The target was the archaeal flagella cluster protein.

Target sequence: MASVENIDEMKSYLTPREENEMTASYQNTTSIACPVCEESFDYLVVCKRPETSLSLGKVMNLCTVTNEDGRLFLFTHE

Starting antibody Fv, with heavy (HC) and light (LC) chains each numbered sequentially: VH: QVQLVQSGAEVKKPGSSVKVSCKASGYNFIDYGIHWVRQAPGQGLEWMGWIGLRRGKIQYNEKFKGRVTITADKSTSTAYMELSSLRSEDTAVYYCARGWIVFDYWGQGTTVTVSS VL: DIQMTQSPSSLSASVGDRVTITCKASQNIYKILAWYQQKPGKAPKSLISSASKLKSGVPSRFSGSGSGTDFTLTISSLQPEDFATYFCQQIRELPLTFGQGTKVEIK

Predicted structure:
């Protein structure tokens, strides 16, 4: 699993887009690869709560990572 | 303690090949990618390519495509870079570096000298 | 490919001087840039990520700024151990590319 430090550093390179009380999304405007599948990804979604609702808009593949605190991170792929 | 230890210096003739090893320790090998970067004497740094260790994704700098092969052995936590059809301008120090974003740990470098 | 151009190529400065190194990208890389320090005979060491974020263990006299195409590394009070070559690197797109380096010499 990718370390928490890698994901935190990754967020600093990504472009923040939408944020609400449930999630924060970051657009991948970089060459950084998904730490799960090693392919390019479109968005990193940080789930702020243990219960989260998402609207994806279309069918897509998701890679998931949980950190040491149980927080869920989603990498979206088109 | 994260550590990347590279194989020793090599002297090669033009047209031959060199294979440099990079043994990683002190972390979970598949959690990071391994990049290869070279530096000719008195010159800047040149990215050659990378390998992701979880799925084996590989990407090369187009400049070296066809001459460079990057591989890894997960059982020994070792990455390899092989450069073929060596030319005198391939004389450089070759580094492996760990990173997903920035290269946070580097090997000590492997000097490859190509001379006739 | 994104070209990274550093200036100056070299400089000489005294201990205590403020040193500024610039890095220019051939196209917009937002803040997707890192800085490295390399001492003679050694591998590079990461100093700054995301144009301005100091890596753990890096002295606070180092700072980075900029976005878009123009970036700056500053050493607020040069120390003897800061004699080195400094490189910027873009992470916006492959191939990853580095500036040609700036050699800092201490008088």

All structures and binding outcomes here came from prediction, and none was measured.

## Step 1: HC K57→R

HC K57, in CDR-H2, lay against target E38 and E39, with a backbone hydrogen bond to the first and a salt bridge to the second. Arginine ranked about level with the parent sequence and was not kept. It preserved those contacts and added a hydrogen bond to the E38 backbone, so either positive side chain seemed to suit this acidic patch.

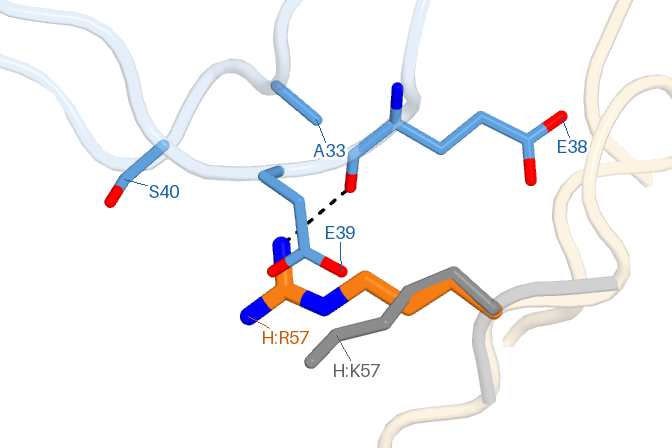
HC K57→R beside target E38 and E39, with the old side chain gray, the new one orange and target residues blue. In every panel, a dashed line is a polar contact in that particular model; the text follows the consensus of the predictions, so the two can differ.

## Step 2: HC R55→V

Nearby, HC R55 rested on target C37 and E38 and hydrogen-bonded to E38 through its backbone. The substitution was predicted to be tolerated, with no gain, and the parent stayed. Valine made the same contacts, suggesting that arginine's charge contributed little.

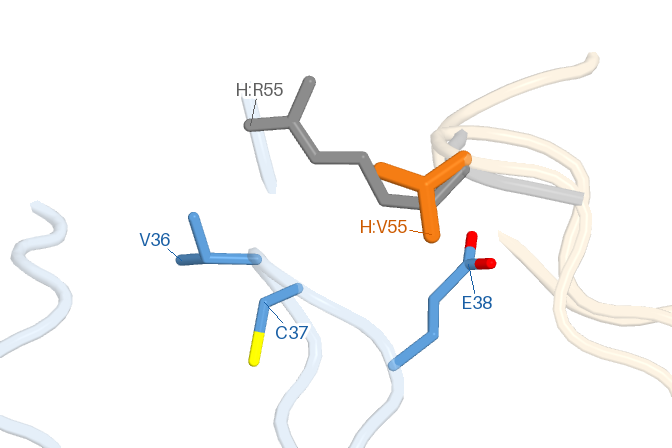
HC R55→V near target V36, C37 and E38.

## Step 3: HC I101→V

In CDR-H3, HC I101 sat among target E9, M10, Y13 and I32. Valine was predicted to bind better and entered the parent sequence. It touched the same residues, while LC K53 gained contact with target S12. Removing one carbon may have eased the fit between the target's helix and loop.

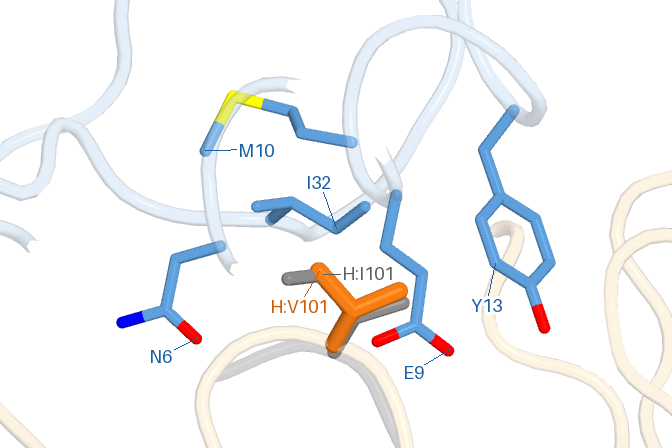
HC I101→V among target E9, M10, Y13 and I32.

## Step 4: HC R55→Y + LC L33→W

HC R55 contacted target C37 and E38, whereas LC L33, in CDR-L1, only grazed target Y13. The pair scored below the parent and was dropped. Both new residues kept the old contacts, but LC I32 lost target Y13, LC K53 lost S12 and HC R54 lost V36. The bulky rings may have displaced their neighbors, though neither substitution was tested alone.

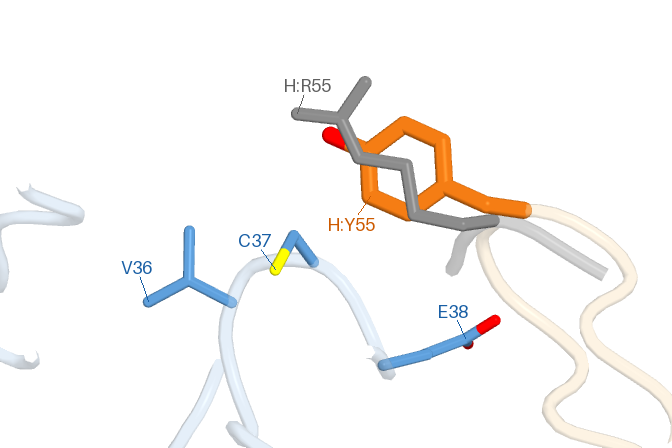
HC R55→Y next to target C37 and E38.

## Step 5: HC D31→V

HC D31, in CDR-H1, hydrogen-bonded to the backbone of target M1 and used its own backbone to bond with target N6. Valine was predicted to destabilize the complex and was discarded. Both bonds disappeared, leaving only faint contact with target M1, S3 and N6. A nonpolar side chain probably suited this polar edge poorly.

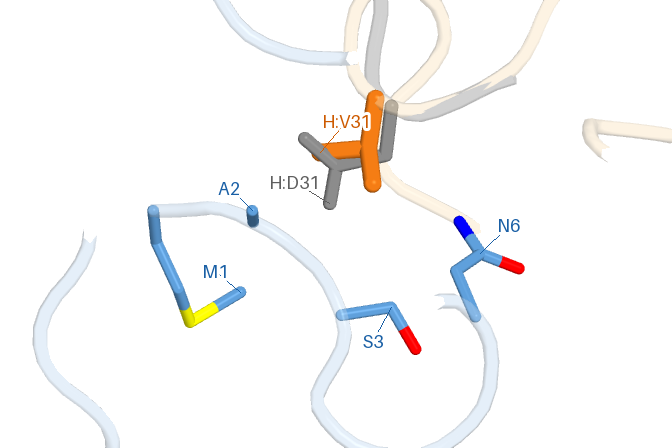
HC D31→V near target M1, S3 and N6.

## Step 6: LC I91→A

LC I91, in CDR-L3, leaned on target Y13 while its backbone hydrogen-bonded to target S31. Alanine ranked worse, so isoleucine stayed. The backbone bonds survived but the Y13 contact did not, and HC W100 shifted from target A33 and C34 toward M10. A methyl group was probably too short to reach the tyrosine.

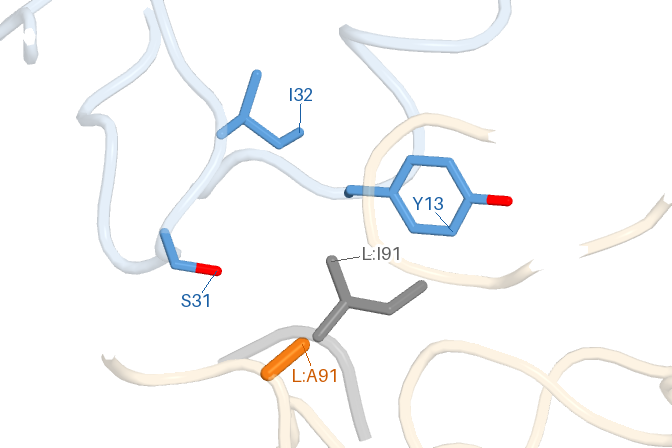
LC I91→A beside target Y13 and S31.

## Step 7: LC S50→T

In CDR-L2, LC S50 touched target S12 and Y13 and hydrogen-bonded with both. Threonine made no appreciable difference to predicted binding and was not adopted. It gave up the bond to the S12 backbone and the packing against Y13, which suggested that neither was essential.

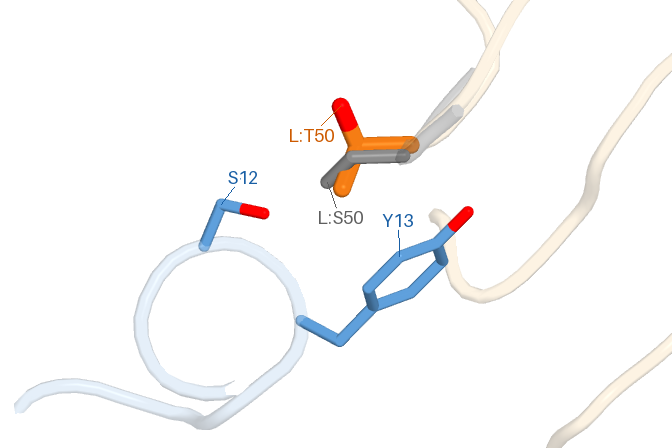
LC S50→T alongside target S12 and Y13.

## Step 8: HC W100→Y + LC S50→Y

HC W100, in CDR-H3, covered target A33, C34, P35 and E38 and hydrogen-bonded to the A33 backbone. LC S50 lay against target S12 and Y13. This variant was predicted to bind far worse and was rejected. HC Y100 retained only P35, while LC Y50 kept its packing but lost the bond to S12. Reduced coverage of the target loop was a plausible cause, although the two effects could not be separated.

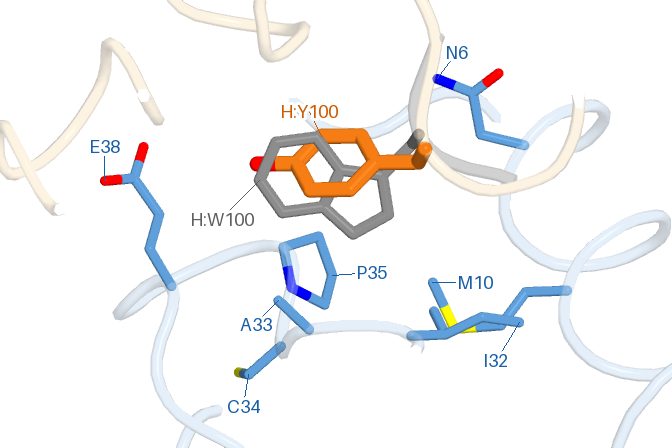
HC W100→Y by target A33, C34, P35 and E38.

## Step 9: LC K31→N + LC I91→F

LC K31, in CDR-L1, just brushed target Y13, while LC I91 packed against it and bonded to target S31 through its backbone. Together the substitutions were predicted to stabilize the complex, and both were carried forward.

LC N31 made no lasting target contact. LC F91 kept the isoleucine's contacts and also reached target T30, and HC W100 moved from target A33 and C34 toward N6 and E9. Fuller packing by the phenyl ring would fit the alanine result in step 6, but the credit belonged to the pair.

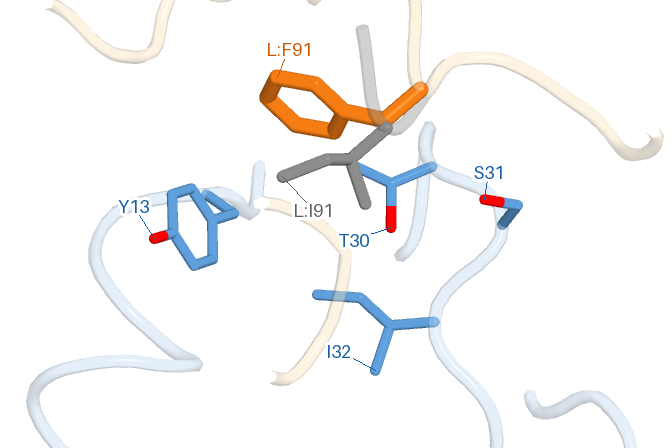
LC I91→F with target Y13, T30 and S31.

## Step 10: HC L53→R

HC L53, in CDR-H2, held target E38 through a backbone hydrogen bond alone. Arginine was predicted to be severely damaging, and leucine remained. HC R53 kept that bond, packed against E38 and bonded to the target P35 backbone, while HC Y32 lost its bond to target N6 and HC R54 left V36. These changes did not clearly explain so large a drop; crowding or a third consecutive arginine may have strained the loop.

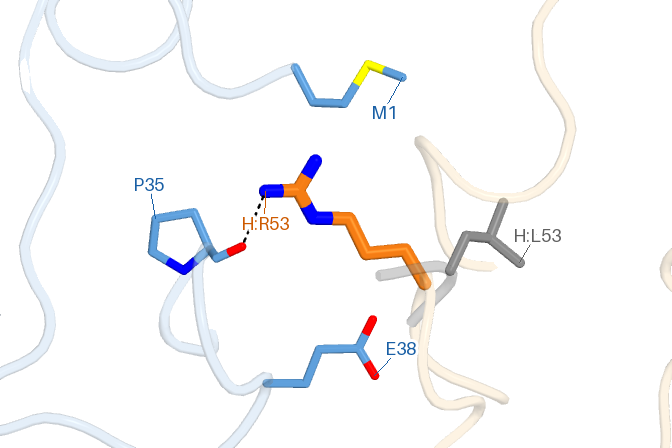
HC L53→R near target P35 and E38.

## Step 11: HC W100→F

HC W100 now contacted target N6, E9, M10, Y13, I32 and P35, with a hydrogen bond to the N6 backbone. Phenylalanine scored about the same, leaving the parent unchanged. It lost that bond, Y13 and P35 but held the rest, so a smaller nonpolar ring apparently sufficed in this setting.

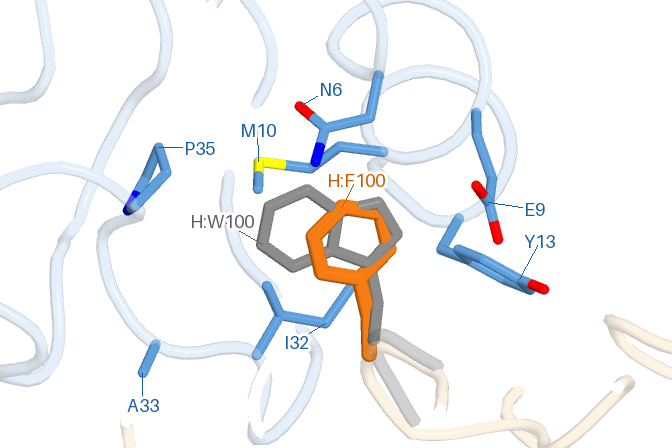
HC W100→F amid target N6, E9, M10 and I32.

## Step 12: HC L53→I + HC W100→F

HC L53 supplied its backbone bond to target E38, and HC W100 bridged the target's helix and loop. The combination was predicted to be neutral and was not retained. HC I53 kept the bond, and HC F100 behaved as in step 11. Unlike arginine, another branched hydrophobic residue seemed acceptable at HC 53.

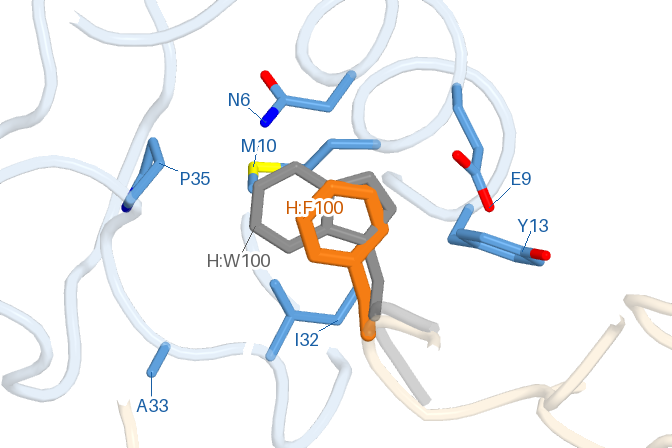
HC W100→F near target N6, M10, I32 and P35.

## Step 13: LC I32→N

LC I32, in CDR-L1, rested against target T29 and T30. The substitution was predicted to be advantageous and joined the parent sequence. Asparagine traded that packing for a hydrogen bond to T29, while LC R92 gained packing on T29 and HC V101 on target Y13. An amide probably matched this threonine-rich loop better than a hydrocarbon did.

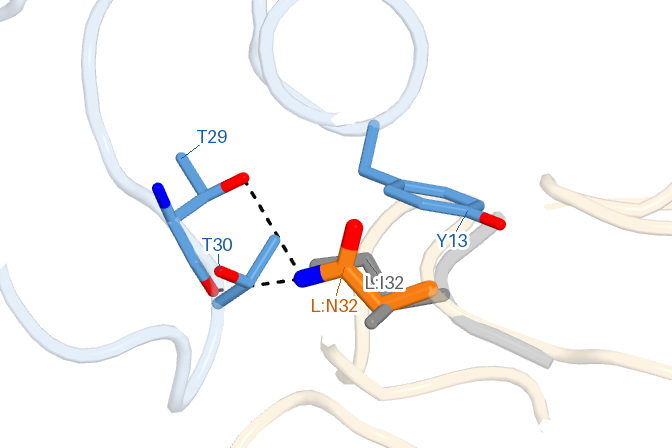
LC I32→N beside target T29 and T30.

## Step 14: HC D31→I + HC V101→L

HC D31 made a backbone hydrogen bond to target N6, and HC V101 nestled against target Y13 and I32. The double substitution scored far below the parent and was dropped. HC I31 had no persistent target contact, and HC L101 touched S31 and I32 but not Y13. Either could have hurt, given the earlier preferences for aspartate at HC 31 and the smaller residue at HC 101.

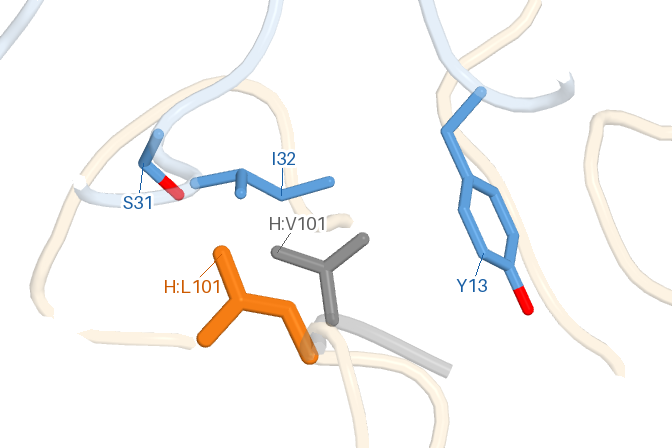
HC V101→L with target Y13, S31 and I32.

## Step 15: HC G52→N + LC E93→D

HC G52, in CDR-H2, lightly touched target E38, as LC E93, in CDR-L3, did target S31. The pair ranked worse and was not kept. LC D93 stayed marginal and HC N52 made no stable contact, while HC L53 lost its bond to E38 and HC W50 left target A33. Replacing glycine may have distorted CDR-H2, though that change was not isolated.

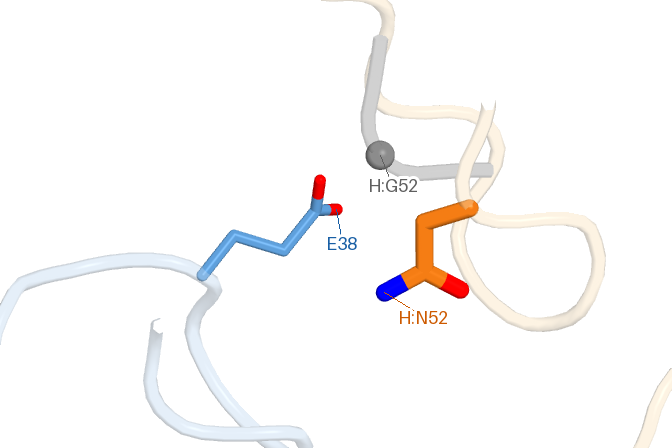
HC G52→N near target E38.

## Step 16: HC R54→E + LC F91→L

HC R54, in CDR-H2, touched target M1 and V36 and hydrogen-bonded with P35 and E38. LC F91 packed against target Y13 and T30. Predicted binding worsened, so both original residues stayed. HC E54 bonded to the M1 backbone and still held E38, but lost P35 and V36. LC L91 kept only its backbone bonds to target S31. Negative charge beside E38 and the missing aromatic packing were both plausible causes.

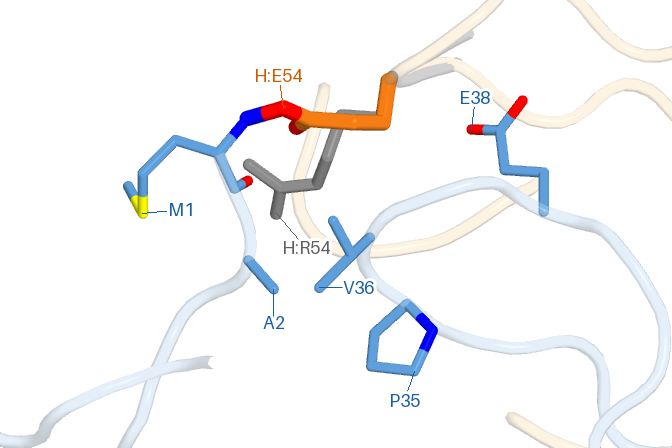
HC R54→E near target M1, P35, V36 and E38.

## Step 17: HC Y32→F

HC Y32, in CDR-H1, lay on target N6 and hydrogen-bonded to target E9. Phenylalanine was predicted to be tolerated without benefit, and tyrosine stayed. The ring still met N6, and as the bond to E9 disappeared, LC K55 formed a salt bridge with that glutamate, possibly compensating.

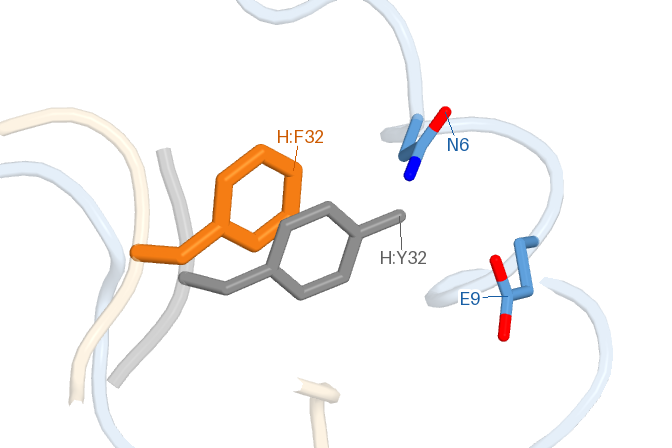
HC Y32→F beside target N6 and E9.

## The best design and what the target favored

The best design came from step 13. It carried HC I101→V + LC K31→N + LC I32→N + LC I91→F and was predicted to bind far better than the starting antibody, with a confidently modelled interface.

Final sequence: VH: QVQLVQSGAEVKKPGSSVKVSCKASGYNFIDYGIHWVRQAPGQGLEWMGWIGLRRGKIQYNEKFKGRVTITADKSTSTAYMELSSLRSEDTAVYYCARGWVVFDYWGQGTTVTVSS VL: DIQMTQSPSSLSASVGDRVTITCKASQNIYNNLAWYQQKPGKAPKSLISSASKLKSGVPSRFSGSGSGTDFTLTISSLQPEDFATYFCQQFRELPLTFGQGTKVEIK

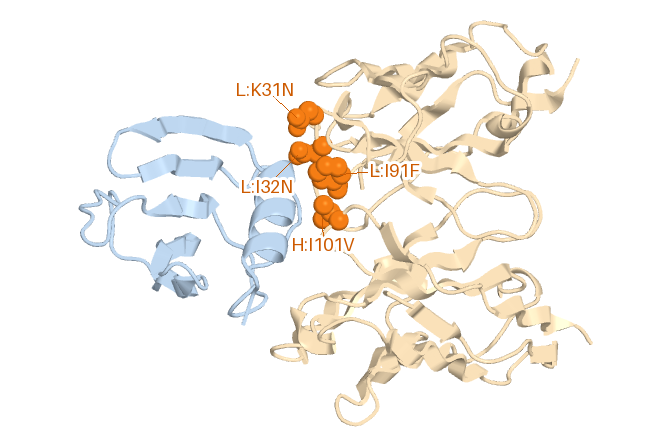
The whole final complex, with the target pale blue, the binder pale orange and side chains that differ from the start as orange spheres.

At the center, around target Y13 and I32, the predictions favored tryptophan or phenylalanine at HC 100, a compact valine at HC 101 and a large hydrophobic residue at LC 91. Phenylalanine ranked best at LC 91, though it arrived together with LC K31→N. Along target T29 to S31, they favored a hydrogen-bonding asparagine at LC 32, alongside backbone bonds from LC 91 and 92.

Target E38 was held largely by the backbone of HC 53 to 57. The favored loop kept HC G52 and R54, leucine or isoleucine at HC 53 and a positive residue at HC 57 facing target E39. Near the target's N-terminus, the models preferred aspartate at HC 31 and accepted either tyrosine or phenylalanine at HC 32.

The clearest substitutions to avoid, by these predictions, were arginine at HC 53, valine at HC 31 and alanine at LC 91. The other unfavorable changes appeared only in pairs, so their individual costs remained uncertain.